Engineer: The target is a DinB family protein from Flavobacteriaceae, and its site combines helices and loops bearing aromatic, polar and charged side chains.

The target sequence is MFTTDLNDSEYNPYYESFVRRINEKVSLVDALIAGKQEVASFFNTIPENKLDFRYEVGKWTPKEVLMHVIDTERIFSYRALRFARKDKVDLLGFDQDNFIPPSNADQRTMDSLVKEYQAVRSATIALFENFDDTMLKEVGMGSGSPMSVRAIGFITLGHEKHHVSLIEDRYL

The starting minibinder, 64 residues long, is MPRTKAELLLTDPELLDDDDPHYPPIRAVIRGAFGGDDAAFAAFAAEYPSLEEVKRAVRKLVKI

Analyst: Every structure here is a computed estimate rather than a measurement, as is every gain, loss or unchanged result.

Engineer: Binder loop residue Tyr23 hydrogen-bonds to target Asp97. What does p.Tyr23Asn do?

Analyst: Computed binding goes down. Asn23 only grazes target Tyr14, Gln96 and His162, and is probably too short to reach Asp97.

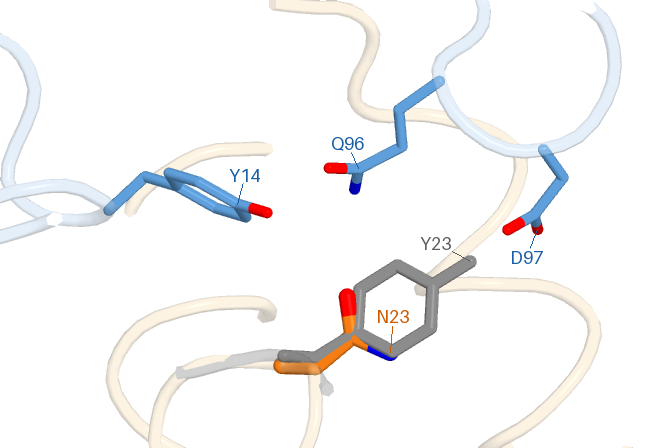
Mutation p.Tyr23Asn is shown with the old side chain gray, the new orange, and target Tyr14, Gln96 and Asp97 blue. Dashes in these pictures mark polar contacts in a single prediction; the discussion ignores those that don't recur across predictions.

Engineer: And p.Gly32Gln/p.Val62Ile? The backbone of binder Gly32, in helix 2, hydrogen-bonds to target Asn12, while loop residue Val62 rests against target Tyr14.

Analyst: That is a large predicted loss, with no reliable placement of the binder. Glutamine may crowd a spot suited to glycine, but neither mutation is isolated.

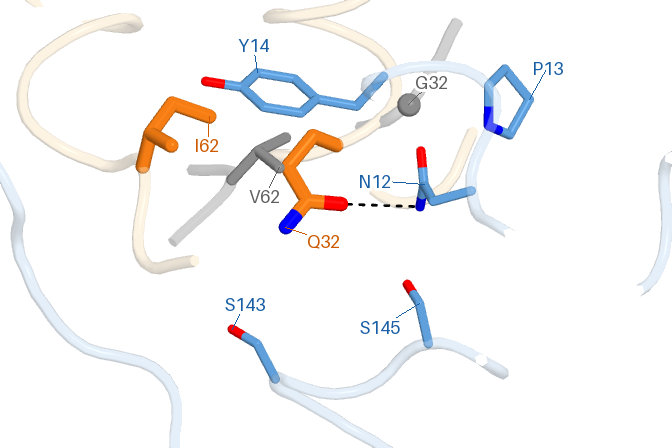
Mutations p.Gly32Gln/p.Val62Ile appear with target Asn12, Pro13, Tyr14, Ser143 and Ser145.

Engineer: Binder loop residue His22 hydrogen-bonds to target Tyr55 and contacts Trp60 and Leu166. Binder Ala28, in helix 2, brushes target Pro13 and Tyr14. What about p.His22Gln/p.Ala28Gln?

Analyst: Predicted affinity is higher, and this variant becomes the current lead. Gln22 lies against target Trp60 and hydrogen-bonds to its backbone. Gln28 contacts target Glu16 and Ser17, hydrogen-bonding to the Tyr14 and Ser17 backbones and the Ser17 side chain. An amide plausibly satisfies groups that alanine cannot, though either mutation could be responsible.

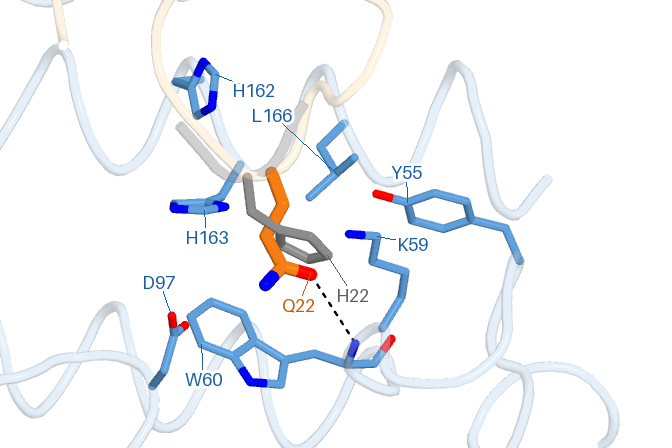
Mutation p.His22Gln appears among target residues including Tyr55, Trp60 and Leu166.

Engineer: Binder Glu14 sits in a loop without lasting target contact. How does p.Glu14Asp fare?

Analyst: It scores level with the current lead and is not kept. The shorter acid finds no steady partner either.

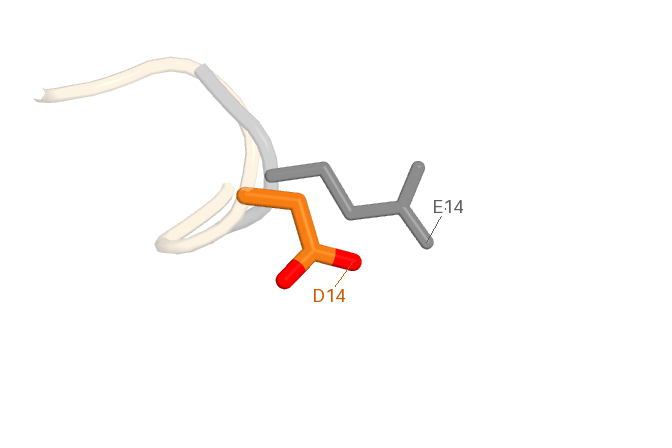
Mutation p.Glu14Asp has no target residue close enough to draw.

Engineer: Take p.Asp20Asn/p.Val29Trp. Binder loop residue Asp20 forms a salt bridge with target Lys59, and Val29, in binder helix 2, touches target Tyr14.

Analyst: Computed binding drops sharply, and the bound arrangement becomes uncertain. The missing charge, tryptophan's bulk or both could be the cause.

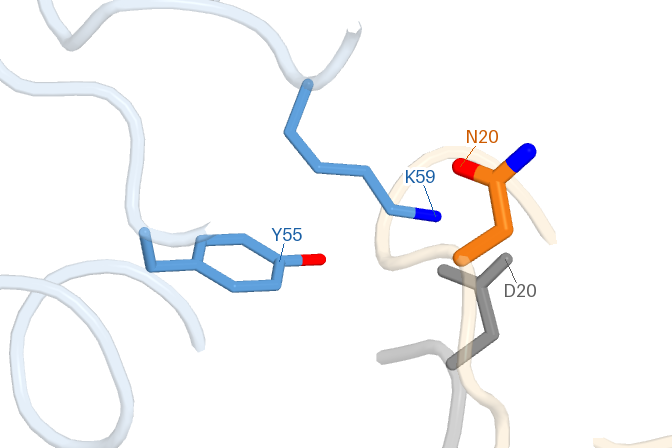
Mutation p.Asp20Asn is drawn beside target Tyr55 and Lys59.

Engineer: Binder loop residue Lys63 lies along target Gly93, Phe94 and Asp95, with a salt bridge to Asp95 and a backbone hydrogen bond to Ser143. What follows from p.Lys63Arg?

Analyst: Predicted affinity is about the same, so lysine stays. Arg63 retains target Phe94, Asp95 and Ser143 as partners without the salt bridge, which may therefore be dispensable.

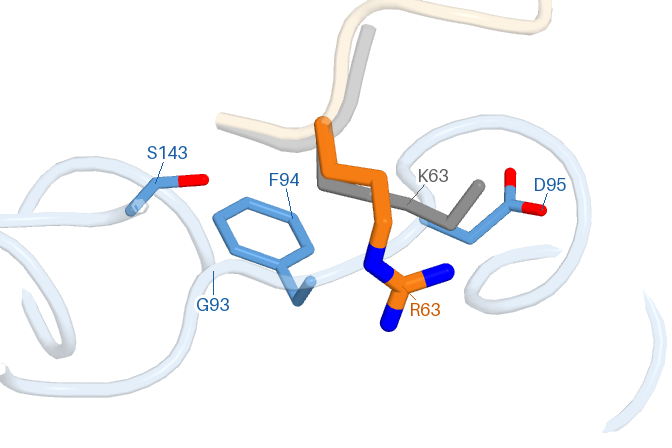
Mutation p.Lys63Arg appears with target Gly93, Phe94, Asp95 and Ser143.

Engineer: In binder helix 2, Arg31 leans on target Pro13 and pairs with the charge of target Glu16. What about p.Arg31Leu?

Analyst: Computed binding holds steady, and the current lead stands. Leu31 keeps only the Pro13 contact, suggesting that aliphatic packing suffices here.

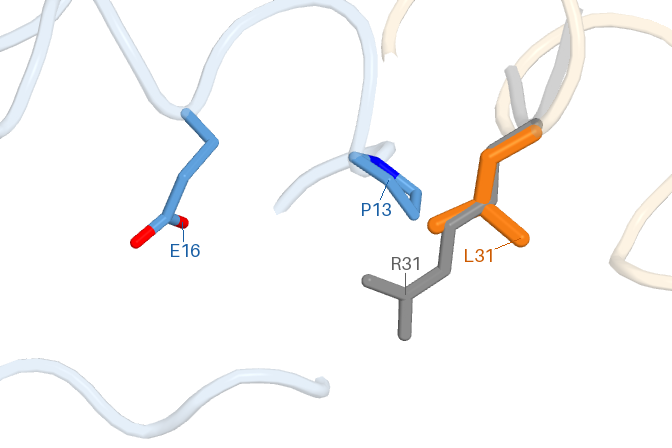
Mutation p.Arg31Leu is shown beside target Pro13 and Glu16.

Engineer: And p.Arg31Tyr, replacing that same arginine?

Analyst: This is expected to be a weaker binder. Tyr31 still touches target Pro13, and binder Lys60 gains a salt bridge to target Asp95. Leucine also gives up target Glu16, so the contacts don't explain the difference; perhaps the rigid ring fits less well.

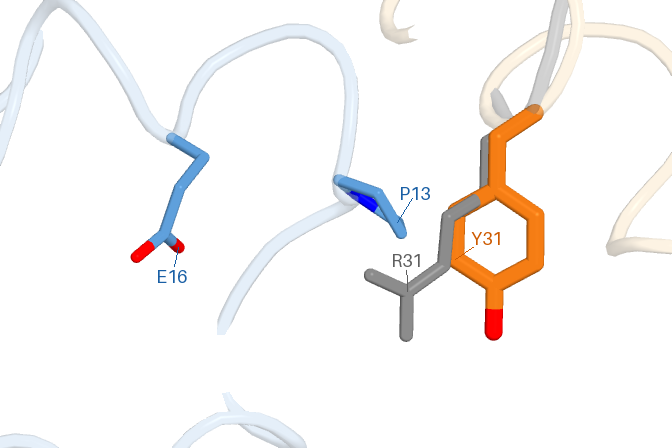
Mutation p.Arg31Tyr is shown beside target Pro13 and Glu16.

Engineer: How about p.Arg3Glu/p.Lys63Arg? Binder loop residue Arg3 has no stable target partner, while Lys63 has its bridge to target Asp95.

Analyst: There is little predicted change, and neither mutation is carried forward. Glu3 stays unengaged, and Arg63 preserves lysine's packing and backbone bond, again without the bridge.

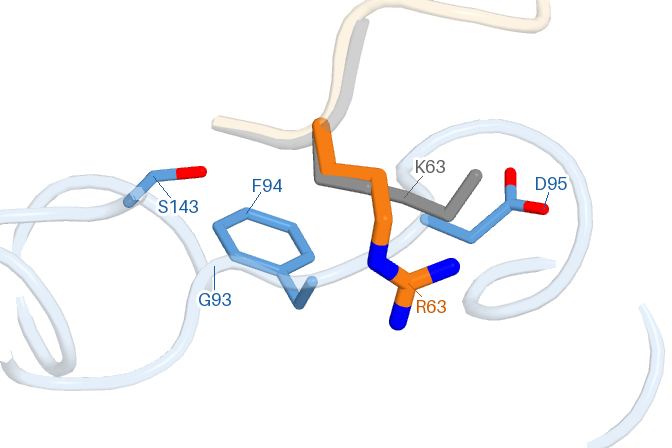
Mutation p.Lys63Arg is drawn with target Gly93, Phe94, Asp95 and Ser143.

Engineer: Binder Lys60, in helix 4, forms a salt bridge with target Asp97. What does p.Lys60Val do?

Analyst: Predicted affinity hardly moves, so Lys60 remains. Valine makes no persistent contact, implying that this bridge adds little.

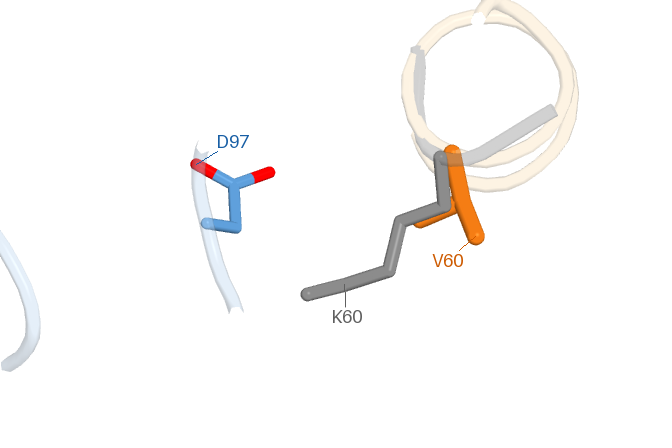
Mutation p.Lys60Val appears with target Asp97.

Engineer: Consider p.Tyr23Asn/p.Gln28Tyr. Binder Tyr23 hydrogen-bonds to target Asp97, and Gln28 to target Tyr14 and Ser17.

Analyst: The variant scores about even with the current lead, which stays. Asn23 hydrogen-bonds to target Gln96, while Tyr28 lies across target Tyr14, Glu16 and Ser17. Since p.Tyr23Asn alone is a predicted loss in the starting design, these contacts may compensate for those surrendered.

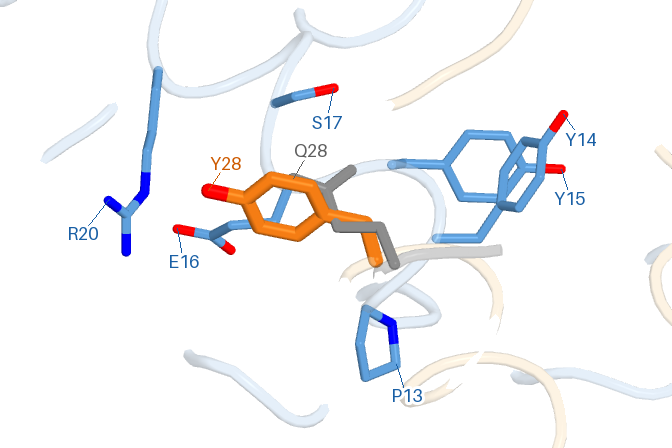
Mutation p.Gln28Tyr appears among target residues including Tyr14, Glu16 and Ser17.

Engineer: Binder loop residue Pro24 nestles against target Tyr14 and Phe18, and binder Lys60 pairs with target Asp97. What about p.Pro24Val/p.Lys60Asn?

Analyst: Predicted affinity is far lower. Val24 touches the same rings, and Asn60 loses the bridge. Because p.Lys60Val is tolerated, I suspect the loop needs proline's rigidity, although asparagine could also unsettle helix 4.

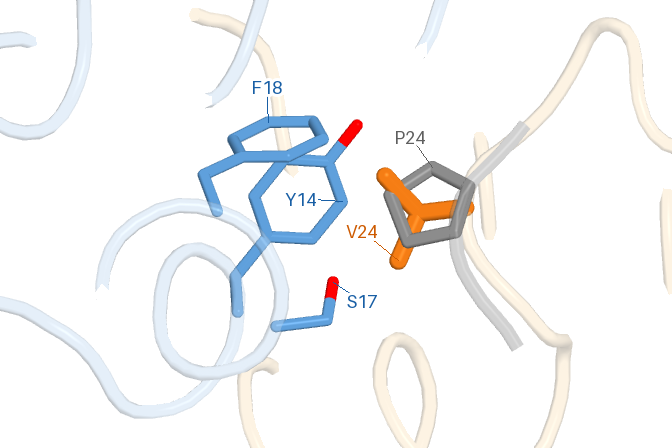
Mutation p.Pro24Val is drawn with target Tyr14, Ser17 and Phe18.

Engineer: And p.Pro24Ala/p.Lys63Asn, changing that proline and the lysine bridging to target Asp95?

Analyst: It scores below the current lead. Ala24 keeps target Tyr14 but loses Phe18, while Asn63 keeps its backbone bond but loses target Asp95. A looser loop with less aromatic contact could explain it, but the mutations' effects cannot be separated.

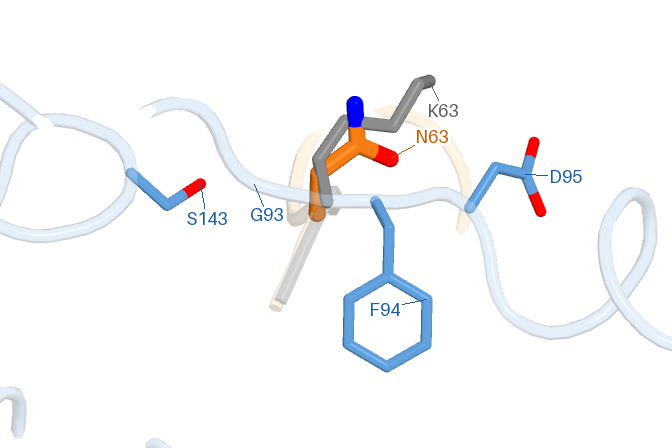
Mutation p.Lys63Asn appears with target Gly93, Phe94, Asp95 and Ser143.

Engineer: The binder's terminal Ile64 sits against target Tyr14, Tyr15 and Phe94, its backbone hydrogen-bonding to target Arg79 and Phe94. How does p.Ile64Thr fare?

Analyst: Computed binding goes down. Thr64 holds the other partners but lets go of target Phe94, and neighbouring binder Lys63 loses packing too. Threonine is probably too small and polar for this aromatic patch.

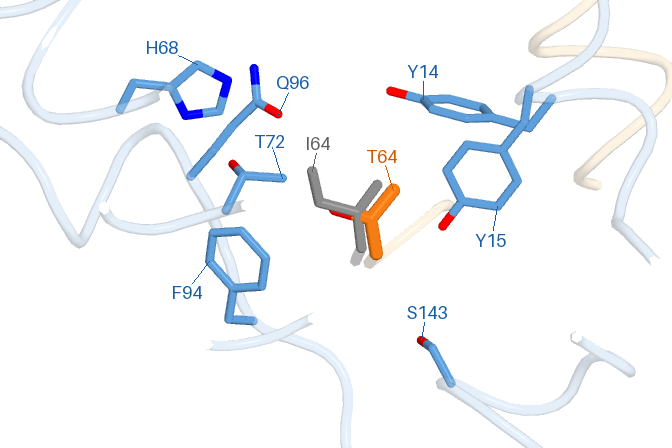
Mutation p.Ile64Thr is shown among target residues including Tyr14, Tyr15 and Phe94.

Engineer: What about p.Tyr23Ile/p.Pro25Phe? In the binder's loop, Tyr23 bonds to target Asp97 and Pro25 just skims target Ser17.

Analyst: It scores far below the current lead, with no dependable bound structure. Isoleucine cannot make tyrosine's hydrogen bond, and removing proline may reshape the loop; either could contribute.

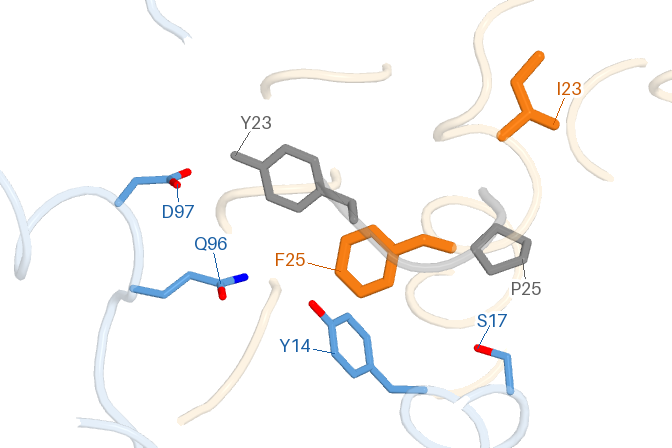
Variant p.Tyr23Ile/p.Pro25Phe is laid onto the earlier design's pose beside target Tyr14, Ser17, Gln96 and Asp97.

Engineer: Binder Gln28 hydrogen-bonds to target Tyr14 and Ser17 and touches Glu16. What does p.Gln28Asn do?

Analyst: It brings a predicted gain and becomes the current lead. Asn28 hydrogen-bonds to target Glu16 and the Pro13 backbone, and rests against Tyr14. Binder Pro25 now meets target Ser17, though binder Pro21 leaves target Tyr55. The shorter amide may let helix 2 sit more snugly.

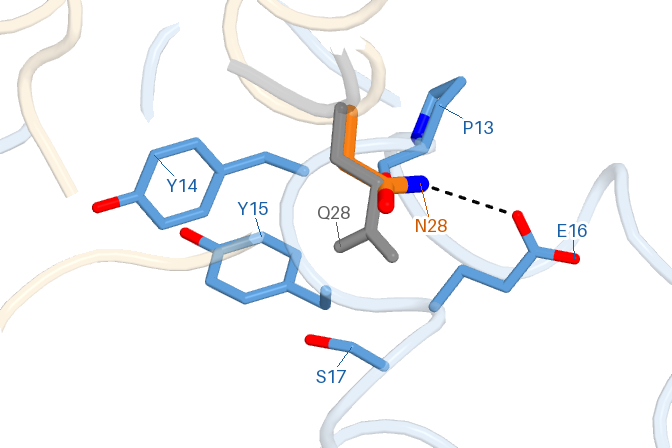
Mutation p.Gln28Asn appears with target Pro13 through Ser17.

Engineer: With binder Pro25 against target Ser17, what about p.Pro25Leu?

Analyst: Predicted affinity is lower. Leu25 has no steady partner, and binder Asn28 loses its hydrogen bonds to target Pro13 and Glu16. Proline likely helps position the helix that follows.

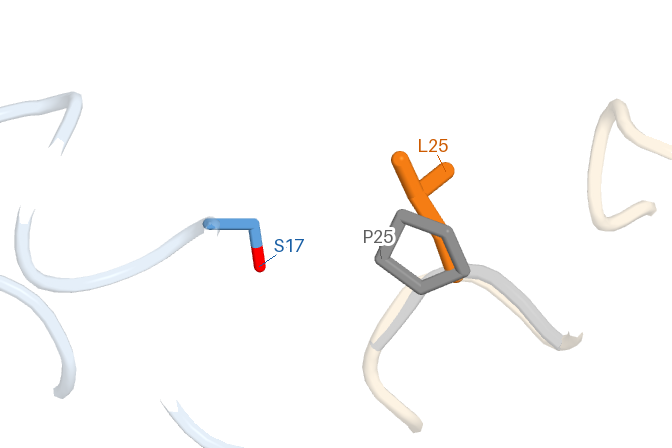
Mutation p.Pro25Leu is drawn with target Ser17.

Engineer: Which design is best overall?

Analyst: The one carrying p.His22Gln/p.Ala28Asn relative to the start. Its predicted affinity is far higher than the starting design's, and its interface is modelled with moderate confidence.

Its sequence is MPRTKAELLLTDPELLDDDDPQYPPIRNVIRGAFGGDDAAFAAFAAEYPSLEEVKRAVRKLVKI

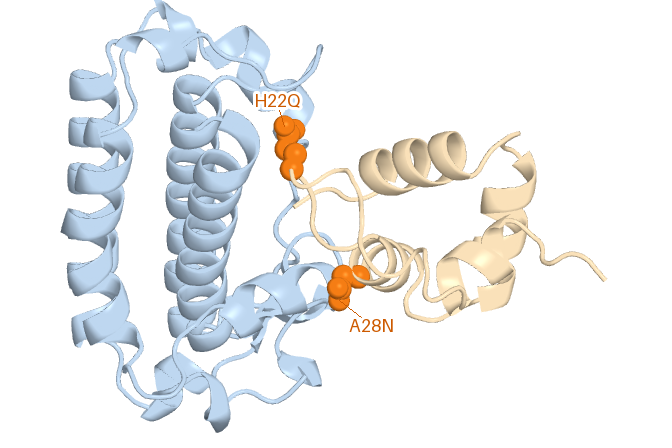
The final complex shows the target pale blue, the binder pale orange, and side chains differing from the start as orange spheres.

Engineer: So what does this target want from a binder?

Analyst: The predictions favor nonpolar packing around target Tyr14, supplied by binder Pro24, Val29, Val62 and Ile64, with Ile64 also reaching target Phe94. They favor a short amide at binder position 28, tyrosine at 23 to reach target Asp97, and proline at 25. Binder Gln22 against target Trp60, Asp20 paired with target Lys59, and the backbone bonds of binder Pro21, Gly32 and Lys63 round out the interface, though their separate worth is unresolved.

The salt bridges of binder positions 31, 60 and 63 look individually expendable. The predictions argue against tyrosine at 31, threonine at 64 and replacing the prolines at 24 and 25, and they caution against extra bulk at 29 or 32, although the evidence for 24, 29 and 32 comes only from paired mutations.